A binder for the UPF0102 protein MED121_21795, from an unclassified Marinomonas, faced a site of mixed chemistry. Leucine, isoleucine and aromatic side chains, which gain from being shielded from water, lay among lysines, glutamines and an aspartate, which are costly to bury without a polar partner. The problem was to cover the first group while accommodating the second.

Target sequence: MLKIRTFLRQLTQKKQSFNKGQLAEEAAKVFLLSQKLSMIEQNFICKLGEIDLICLDNGVIVFVEVRYRQDNSRGSAAQSIHLGKQKKVIKAAQYWLLINHKQDTPIRFDAVLFDQVIDNEHLTWLKSAF

Starting nanobody: QVKLEESGGGSVQTGGSLRLTCAASGRTDSLSVMGWFRQAPGKEREFVSGIYLIFDEPGYADSVKGRFTISRDNAKNTVDLQMNSLKPEDTAIYYCAAIDFRFLTFKLERFAYWGQGTQVTVSS

Predicted starting complex, target first:
């Protein structure tokens, strides 16, 4: 009984975190479209890693990492992107460029960060975050 | 910093072969492309061959395709250019070059790291 309730609570928390991640990605997408970027692809996944959003900004392919942080910690939003995740995003982006024959196209890595609330007032857009 | 050091240049007769090696040192884990450019006297530096490091995917200028082969040795952190069927027109200073992860291209203007160059001379 207790193990089943603990397990069910963990599944519910994981589903809520997944839903918040999806909401953050959609809010970032809507925001970036409002900034005149166009959407190429969402949620690209390969064995090397994954990319939340792939956009086009005036001829530049923009690989976007979306993060949502619910707590009110003082840490910089940029510091929430750890090095291990960066390397996986970079490798996934390189793979995407090769399979889509987009070598020689200018690229950029951006981050869209939401602190506490998923809305434009709590959004930070870091161009060339890494 | 990334440092690039070329070796293997020299003189050879038409039809001969040479193998150039580029050794990379420093923060090489951030590199996306390594490659070779060449510059003949009085000419602009031109692309010869490059390799996308993620899958060791090679690219070649049309003038060397079928004669030159680029390869990578991850254990030694080197990139080699095997040059076969050499012609007098291949005479040039050959430069190793590299790009960090921000670009995935063979375009000259994007290469941030350069070796000092090695002379290749092909006599008739």
């Amino acid at each position: 009984m207790l193990k089943i309730r603990t397990f069910l609570r963990q599944l519910t928390q994981k589903k809520q975190s997944f839903n918040k991640g999806q909401l953050a990605e959609e809010a970032a997408k809507v925001f970036l479209l409002s900034q005149k970027l166009s959407m190429i692809e969402q949620n690209f996944i390969c064995k090397l890693g994954e990319i939340d959003l792939i956009c086009l900004d005036n001829g530049v392919i923009v690989f976007v990492e979306v993060r949502y942080r619910q707590d009110n910690s003082r840490g910089s939003a940029a510091q929430s992107i750890h090095l291990g995740k960066q390397k996986k995003v970079i490798k996934a982006a390189q793979y995407w460029l090769l399979i889509n024959h987009k070598q020689d196209t200018p690229i950029r890595f951006d981050a869209v960060l939401f602190d506490q609330v998923i809305d434009n007032e709590h959004l930070t857009w870091l161009k060339s975050a890494f | 910093q990334v440092k690039l050091e070329e070796s293997g240049g020299g003189s050879v007769q038409t039809g001969g072969s040479l193998r150039l090696t580029c050794a990379a040192s420093g923060r090489t884990d951030s590199l996306s492309v390594m490659g070779w450019f060449r510059q003949a006297p009085g000419k602009e530096r031109e692309f010869v061959s490059g390799i996308y490091l993620i899958f060791d995917e090679p690219g070649y200028a049309d003038s060397v395709k079928g004669r030159f082969t680029i390869s990578r040795d991850n254990a030694k952190n080197t990139v080699d250019l095997q040059m076969n069927s050499l012609k007098p027109e291949d005479t040039a200073i050959y430069y190793c070059a590299a790009i960090d992860f921000r670009f995935l291209t063979f375009k000259l203007e994007r290469f941030a790291y350069w070796g000092q160059g090695t002379q290749v001379t092909v006599s008739s």

All structures and effects described here came from calculation, and none was measured in the laboratory. Numbering runs sequentially along each chain, without an antibody scheme. Each design was made from the best one so far, called the baseline, and compared with it.

In the starting model, the nanobody's CDR2 and CDR3 loops lay against the target's helical stretch from I90 to L98 and neighboring loop and strand residues. In CDR1, D29 formed a salt bridge with target K87.

## Design 1: CDR3 aromatics

F101Y+F103L+F106N+R110N was predicted to bind much more weakly, and no reliable binding mode emerged. Binder F101 had rested against target I90, F109 and F130, whereas the other mutated residues made little or no contact. A tyrosine hydroxyl may have been hard to bury in that nonpolar patch, but the mutations could not be separated.

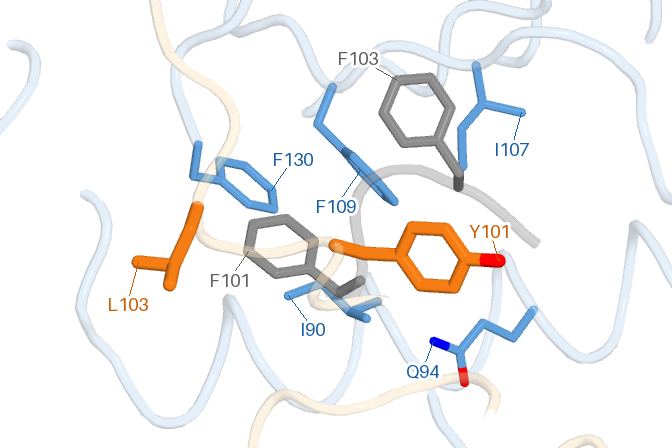
F101Y and F103L laid onto the baseline pose near target I90, F109 and F130, with old side chains gray, new ones orange and target residues blue. Only one of the repeated predictions is pictured each time, with dashes for its possible hydrogen bonds; the text goes by what most predictions agree on, which may be fewer bonds.

## Design 2: CDR2 and CDR3 together

I54T+R102S+L104Y+R110K was a far poorer predicted binder, again with an uncertain placement. Binder I54 had lain against target L48, K91, Q94 and Y95, and binder L104 against Q94, L97 and L98. Adding hydroxyls at both of these hydrophobic contacts could have contributed.

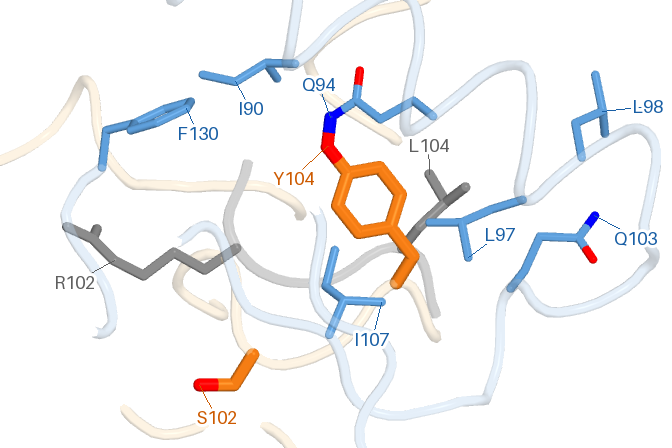
L104Y and R102S near target Q94, L97, L98 and I107.

## Design 3: Arginine at 105

T105R was computed to be strongly unfavorable. The binder's threonine had sat against target D104 and hydrogen-bonded to it, while the mutant could not be placed with confidence. Although arginine complements aspartate in charge, it was probably too long for so close a contact.

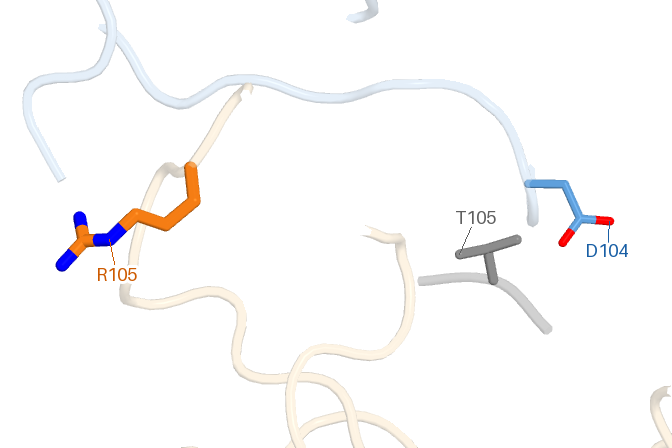
T105R laid onto the baseline pose beside target D104.

## Design 4: Phenylalanine at 104

L104F was predicted to bind much more tightly. The ring kept leucine's contacts with target Q94, L97 and L98 and also reached Q103, while the backbone hydrogen bond to target D104 survived. The broader side chain plausibly covered more of this surface without adding a polar group. This design became the baseline.

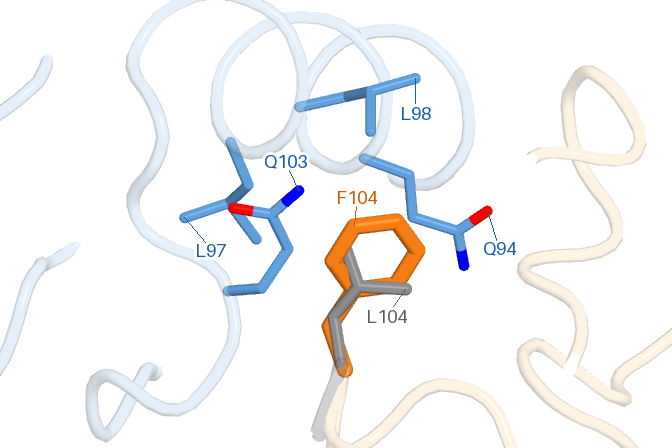
L104F among target Q94, L97, L98 and Q103.

## Design 5: Smaller side chains

F55L+I99V+F104L+T105S was a better predicted binder than that baseline. Binder L55 stayed against target Y95 but exchanged L48 for L98, and S105 preserved the hydrogen bond to target D104. The restored L104 touched L97, L98 and Q103, giving up Q94, and binder position 99 remained out of steady contact.

Trimming the side chains may have let the loops settle more closely around target L98, although no single mutation could be credited. This design became the baseline, carrying forward F55L+I99V+T105S with leucine back at 104.

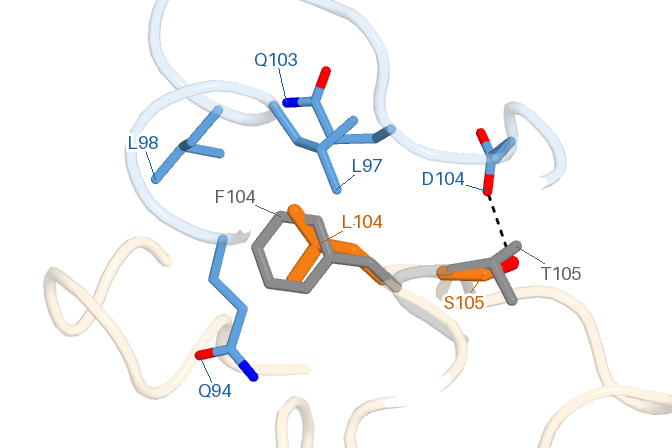
F104L and T105S beside target L97, L98, Q103 and D104.

## Design 6: Arginine in CDR1

S32R was heavily disfavored by the calculation. Serine had only grazed target Q94, whereas arginine lay against F109 and hydrogen-bonded to the backbone of F130. These contacts belonged to a different pose, suggesting that the original arrangement could not accommodate the long, charged side chain.

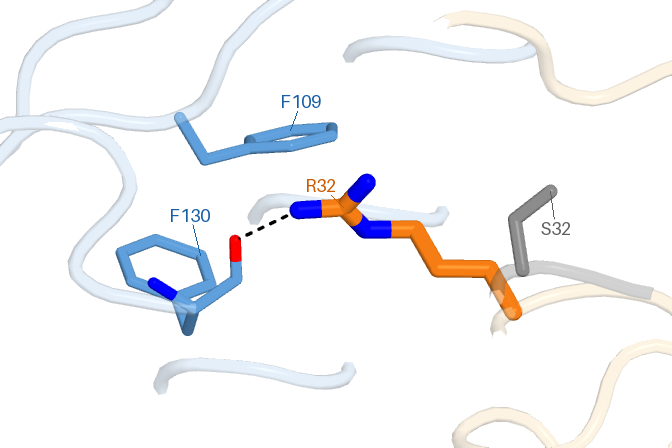
S32R near target F109 and F130, with the old binder laid onto the new pose.

## Design 7: Leucine at 101

F101L was predicted to bind far worse. Leucine still touched target I90 but no longer reached F109 or F130, and binder I54 lost target Y95. New hydrogen bonds, from the L101 backbone to target Q94 and from binder R102 to the F130 backbone, did not compensate. The patch appeared to need the reach and flat face of a ring as well as hydrophobicity.

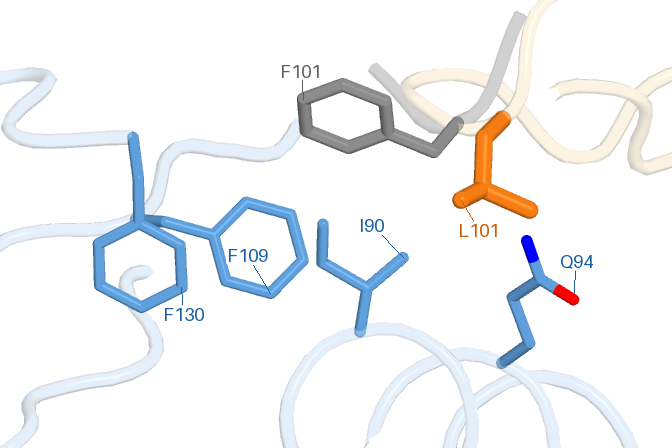
F101L with target I90, Q94, F109 and F130.

## Design 8: Valine at 55

L55V was predicted to bind more weakly. Valine retained target Y95 but fell short of L98. Binder I54, E57 and L104 also lost their contacts with target Y95, L98 and Q103, respectively, so the shorter side chain seemed to loosen the surrounding fit.

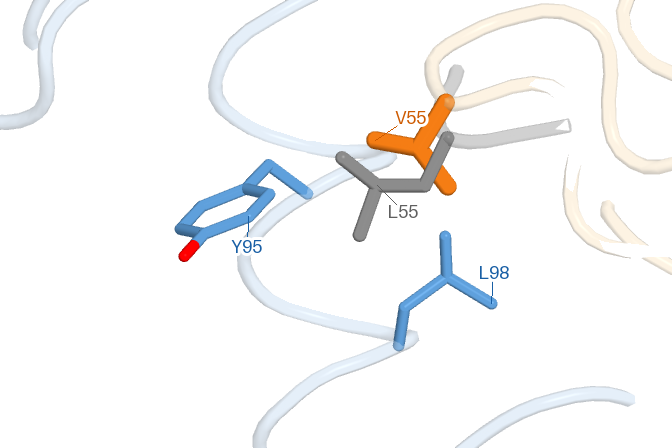
L55V beside target Y95 and L98.

## Design 9: Mutations in every CDR

D29N+Y52A+L55E+S105Y was computed to be highly unfavorable and gave no dependable pose. The mutations removed the charge paired with target K87 and the ring against L98 and Q103. They also put a carboxylate where leucine had met target Y95 and L98, and a bulky ring where serine had met D104. Any of these could have been damaging.

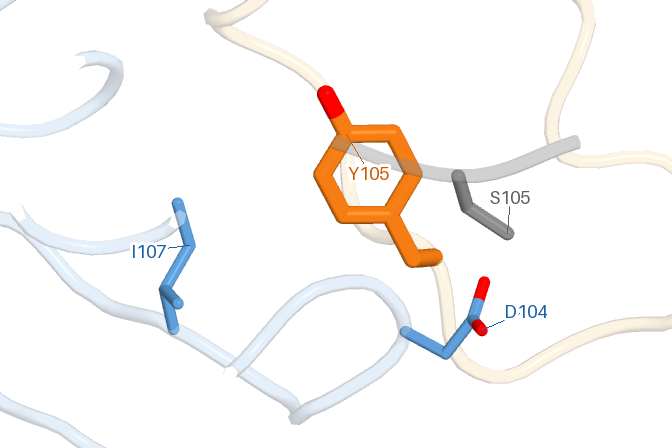
S105Y laid onto the baseline pose near target D104 and I107.

## Design 10: Methionine at 102

R102M was a much poorer predicted binder. Arginine had merely brushed target I107, while methionine settled against F109. That looked like a good hydrophobic match, so the contacts did not explain the result.

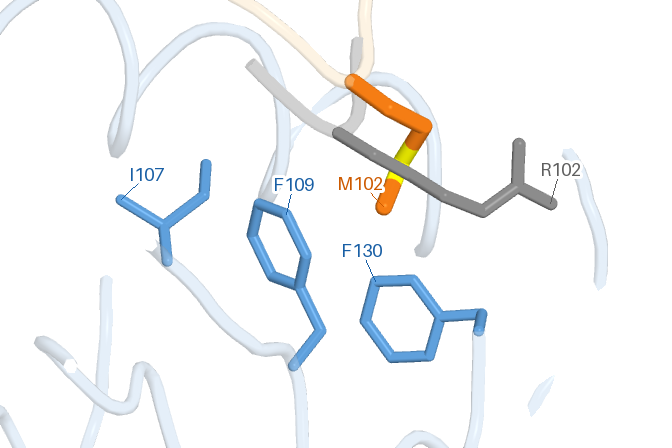
R102M near target I107, F109 and F130.

## Design 11: CDR1 and CDR3 together

D29Y+S32R+R102K+S105G was predicted to bind far more weakly, with its position on the target unresolved. It removed the side chains that had bonded to target K87 and D104, and included S32R, already costly alone. Whether lysine could stand in for binder R102 therefore remained unknown.

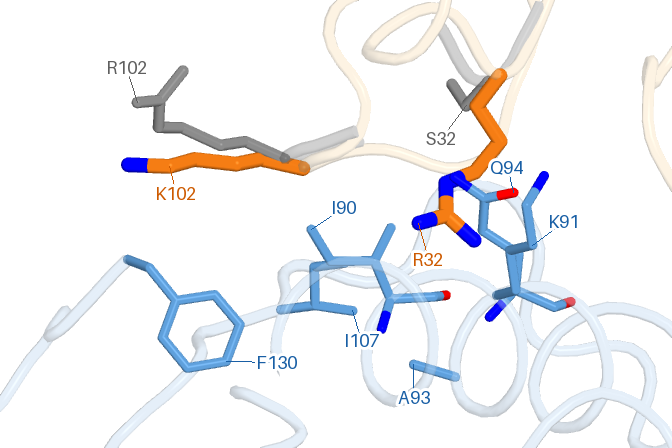
R102K and S32R laid onto the baseline pose near target I90, Q94, I107 and F130.

## Design 12: Glutamate and branched side chains

I54E+L55V+F101V+F103I was strongly disfavored by the calculation, which found no trustworthy arrangement. Glutamate introduced a charge where isoleucine had covered target L48 and Y95, and nearby K91 apparently offered no rescue. Shrinking binder positions 55 and 101 had already been unfavorable separately, so several penalties probably coincided.

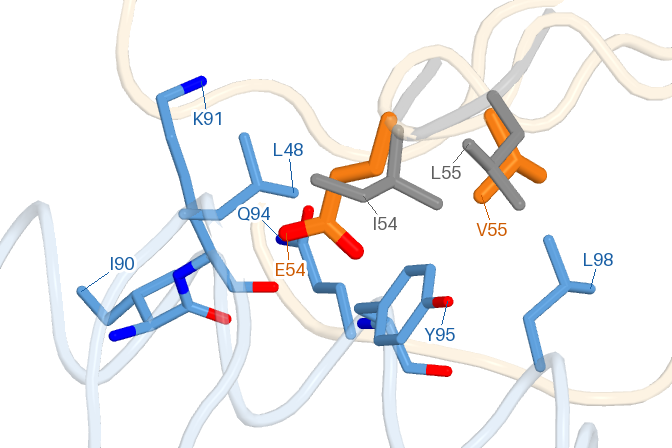
I54E and L55V laid onto the baseline pose near target L48, K91, Y95 and L98.

## Design 13: Positions 29, 55, 103 and 104

D29N+L55I+F103E+L104V was predicted to bind much worse. Neutral N29 lost the salt bridge to target K87. Binder I55 kept target Y95 and L98, and E103 only skimmed I107. Binder V104 gained target Q94 but lost L97 and the backbone hydrogen bond to D104.

Binder R110 picked up a hydrogen bond to the target D104 backbone, but I54, E57 and F101 lost target Y95, L98 and F130, respectively. The weakening appeared to be spread across the interface.

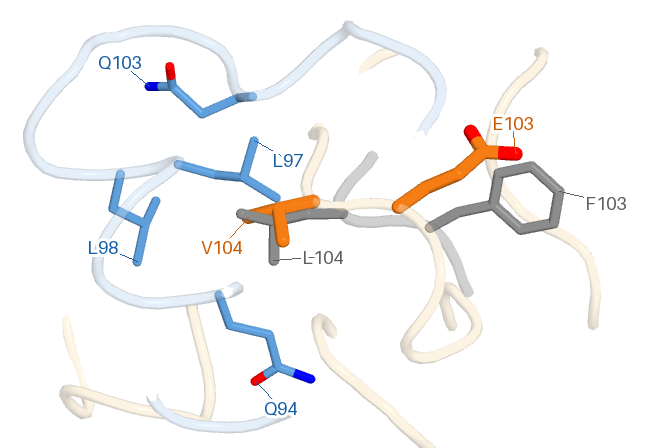
L104V and F103E with target Q94, L97, L98 and Q103.

## Design 14: Moving polar groups

Y52F+L55N+F101Y+L104Y was computed to be markedly unfavorable, and no convincing complex formed in the model. Binder position 52, beside target L98 and Q103, lost its hydroxyl, while positions 55, 101 and 104 gained polar groups where they had met hydrophobic surface. The cost of stripping water from those groups was one possible cause.

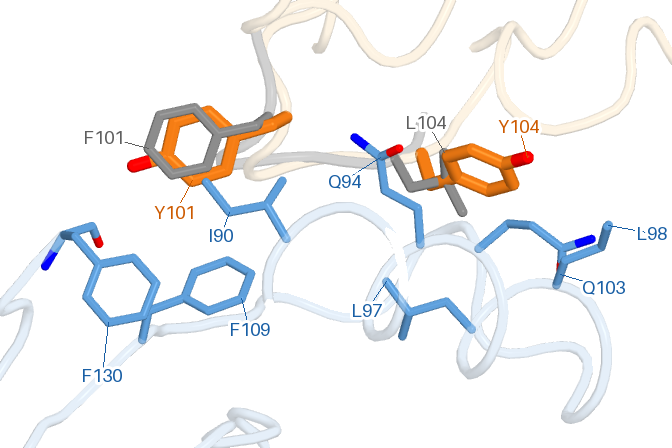
L104Y and F101Y near target I90, L97, L98, F109 and F130.

## Design 15: Isoleucine at 57

E57I left predicted binding essentially unchanged. Glutamate had touched target L98, whereas isoleucine made no lasting contact. Binder I54 gained L98 and binder L104 lost target Q103, changes that may have roughly cancelled. The baseline kept E57.

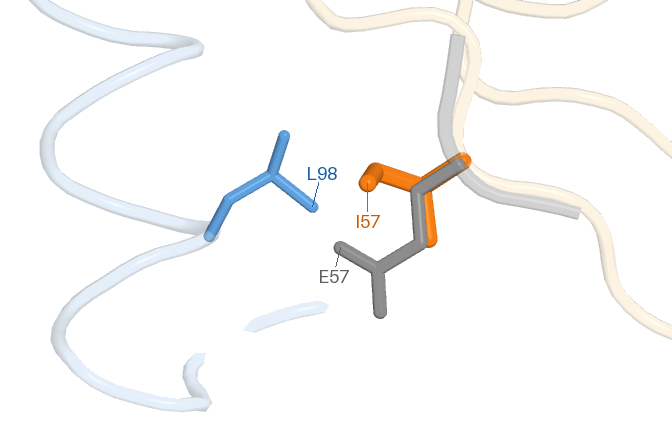
E57I near target L98.

## Design 16: Serine at 102

R102S was a poorer predicted binder, although serine, like arginine, made only glancing contact with target I107. Together with the methionine result, this suggested a role for arginine that the contacts did not reveal, perhaps in loop shape or longer-range electrostatics.

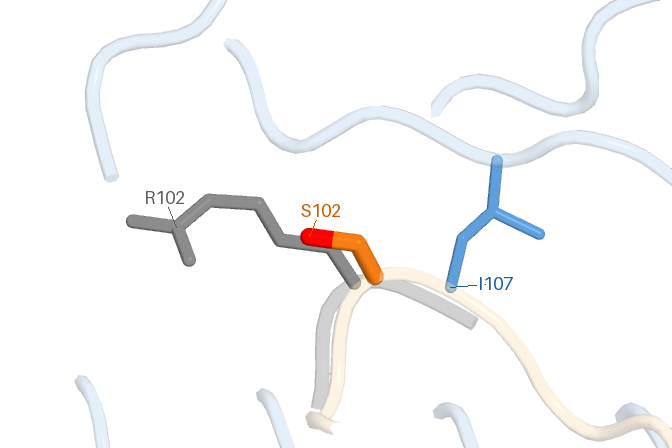
R102S near target I107.

## Design 17: Asparagine at 105

S105N was predicted to bind much more weakly. Asparagine only brushed target Q103 and D104, losing serine's hydrogen bond. The neighboring backbone bond between binder L104 and target D104 also disappeared, as did the contact of binder E57 with target L98. As with arginine, a side chain longer than serine or threonine seemed to spoil the close approach.

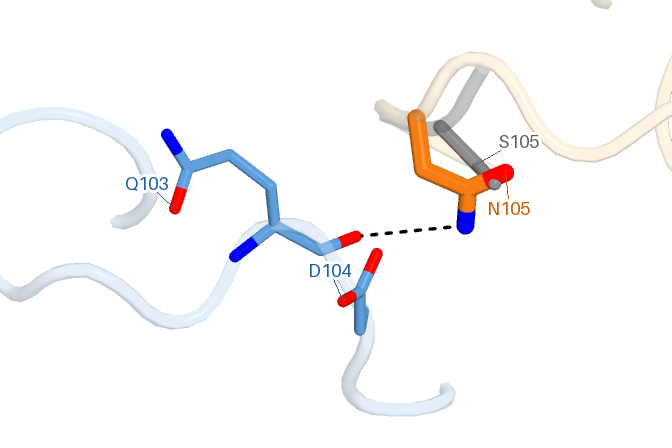
S105N beside target Q103 and D104.

## Design 18: Lysine at 101

F101K was sharply disfavored by the calculation. In place of the ring's contacts with target I90, F109 and F130, lysine only grazed I107 and F130, and the pose shifted. Binder I54 moved from target L48 to I90, L55 gained Q94, and R102 formed a backbone hydrogen bond with target I107. However, binder Y52 lost target Q103 and the salt bridge to K87 broke. A flexible, charged chain was apparently a poor substitute on this nonpolar patch.

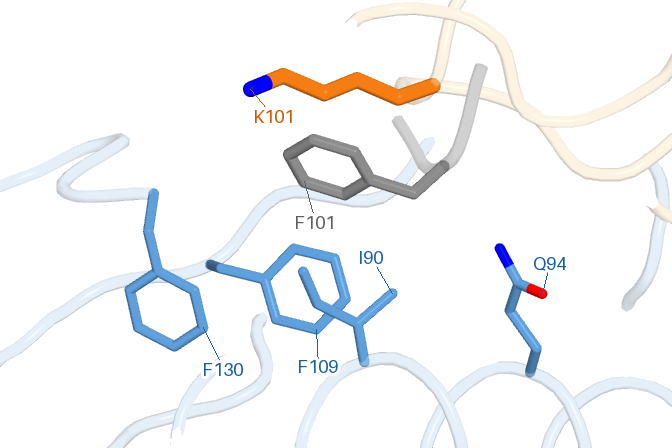
F101K with target I90, Q94, F109 and F130.

## What the predictions favored

The best design overall was design 5, which differed from the start by F55L+I99V+T105S. It was predicted to bind far more tightly than the starting nanobody, with a confidently modelled interface.

Final nanobody: QVKLEESGGGSVQTGGSLRLTCAASGRTDSLSVMGWFRQAPGKEREFVSGIYLILDEPGYADSVKGRFTISRDNAKNTVDLQMNSLKPEDTAIYYCAAVDFRFLSFKLERFAYWGQGTQVTVSS

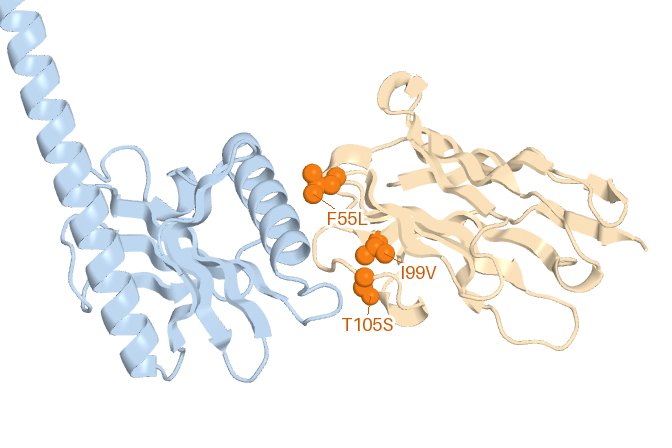
The whole final complex, with the target pale blue, the binder pale orange and side chains that differ from the start as orange spheres.

The predictions favored nonpolar cover over two regions of the target. The patch of I90, F109 and F130 preferred phenylalanine at binder position 101 to leucine or lysine. The surface around Y95, L97 and L98 suited leucine at 55 better than valine, and leucine or phenylalanine at 104, with phenylalanine ahead in the starting background. Binder Y52 and I54 completed this cover, though neither was tested alone.

At target D104, the calculations favored a small hydroxyl side chain at binder position 105, beside the backbone hydrogen bond from 104 and the contact from K107. The best design also kept D29 paired with target K87, although that bridge's contribution was never isolated. Binder position 57 tolerated isoleucine, but R102 was best retained despite its slight contact. The changes to avoid, by these predictions, were longer side chains at 105, arginine at 32, and combinations that put polar groups against the hydrophobic patches.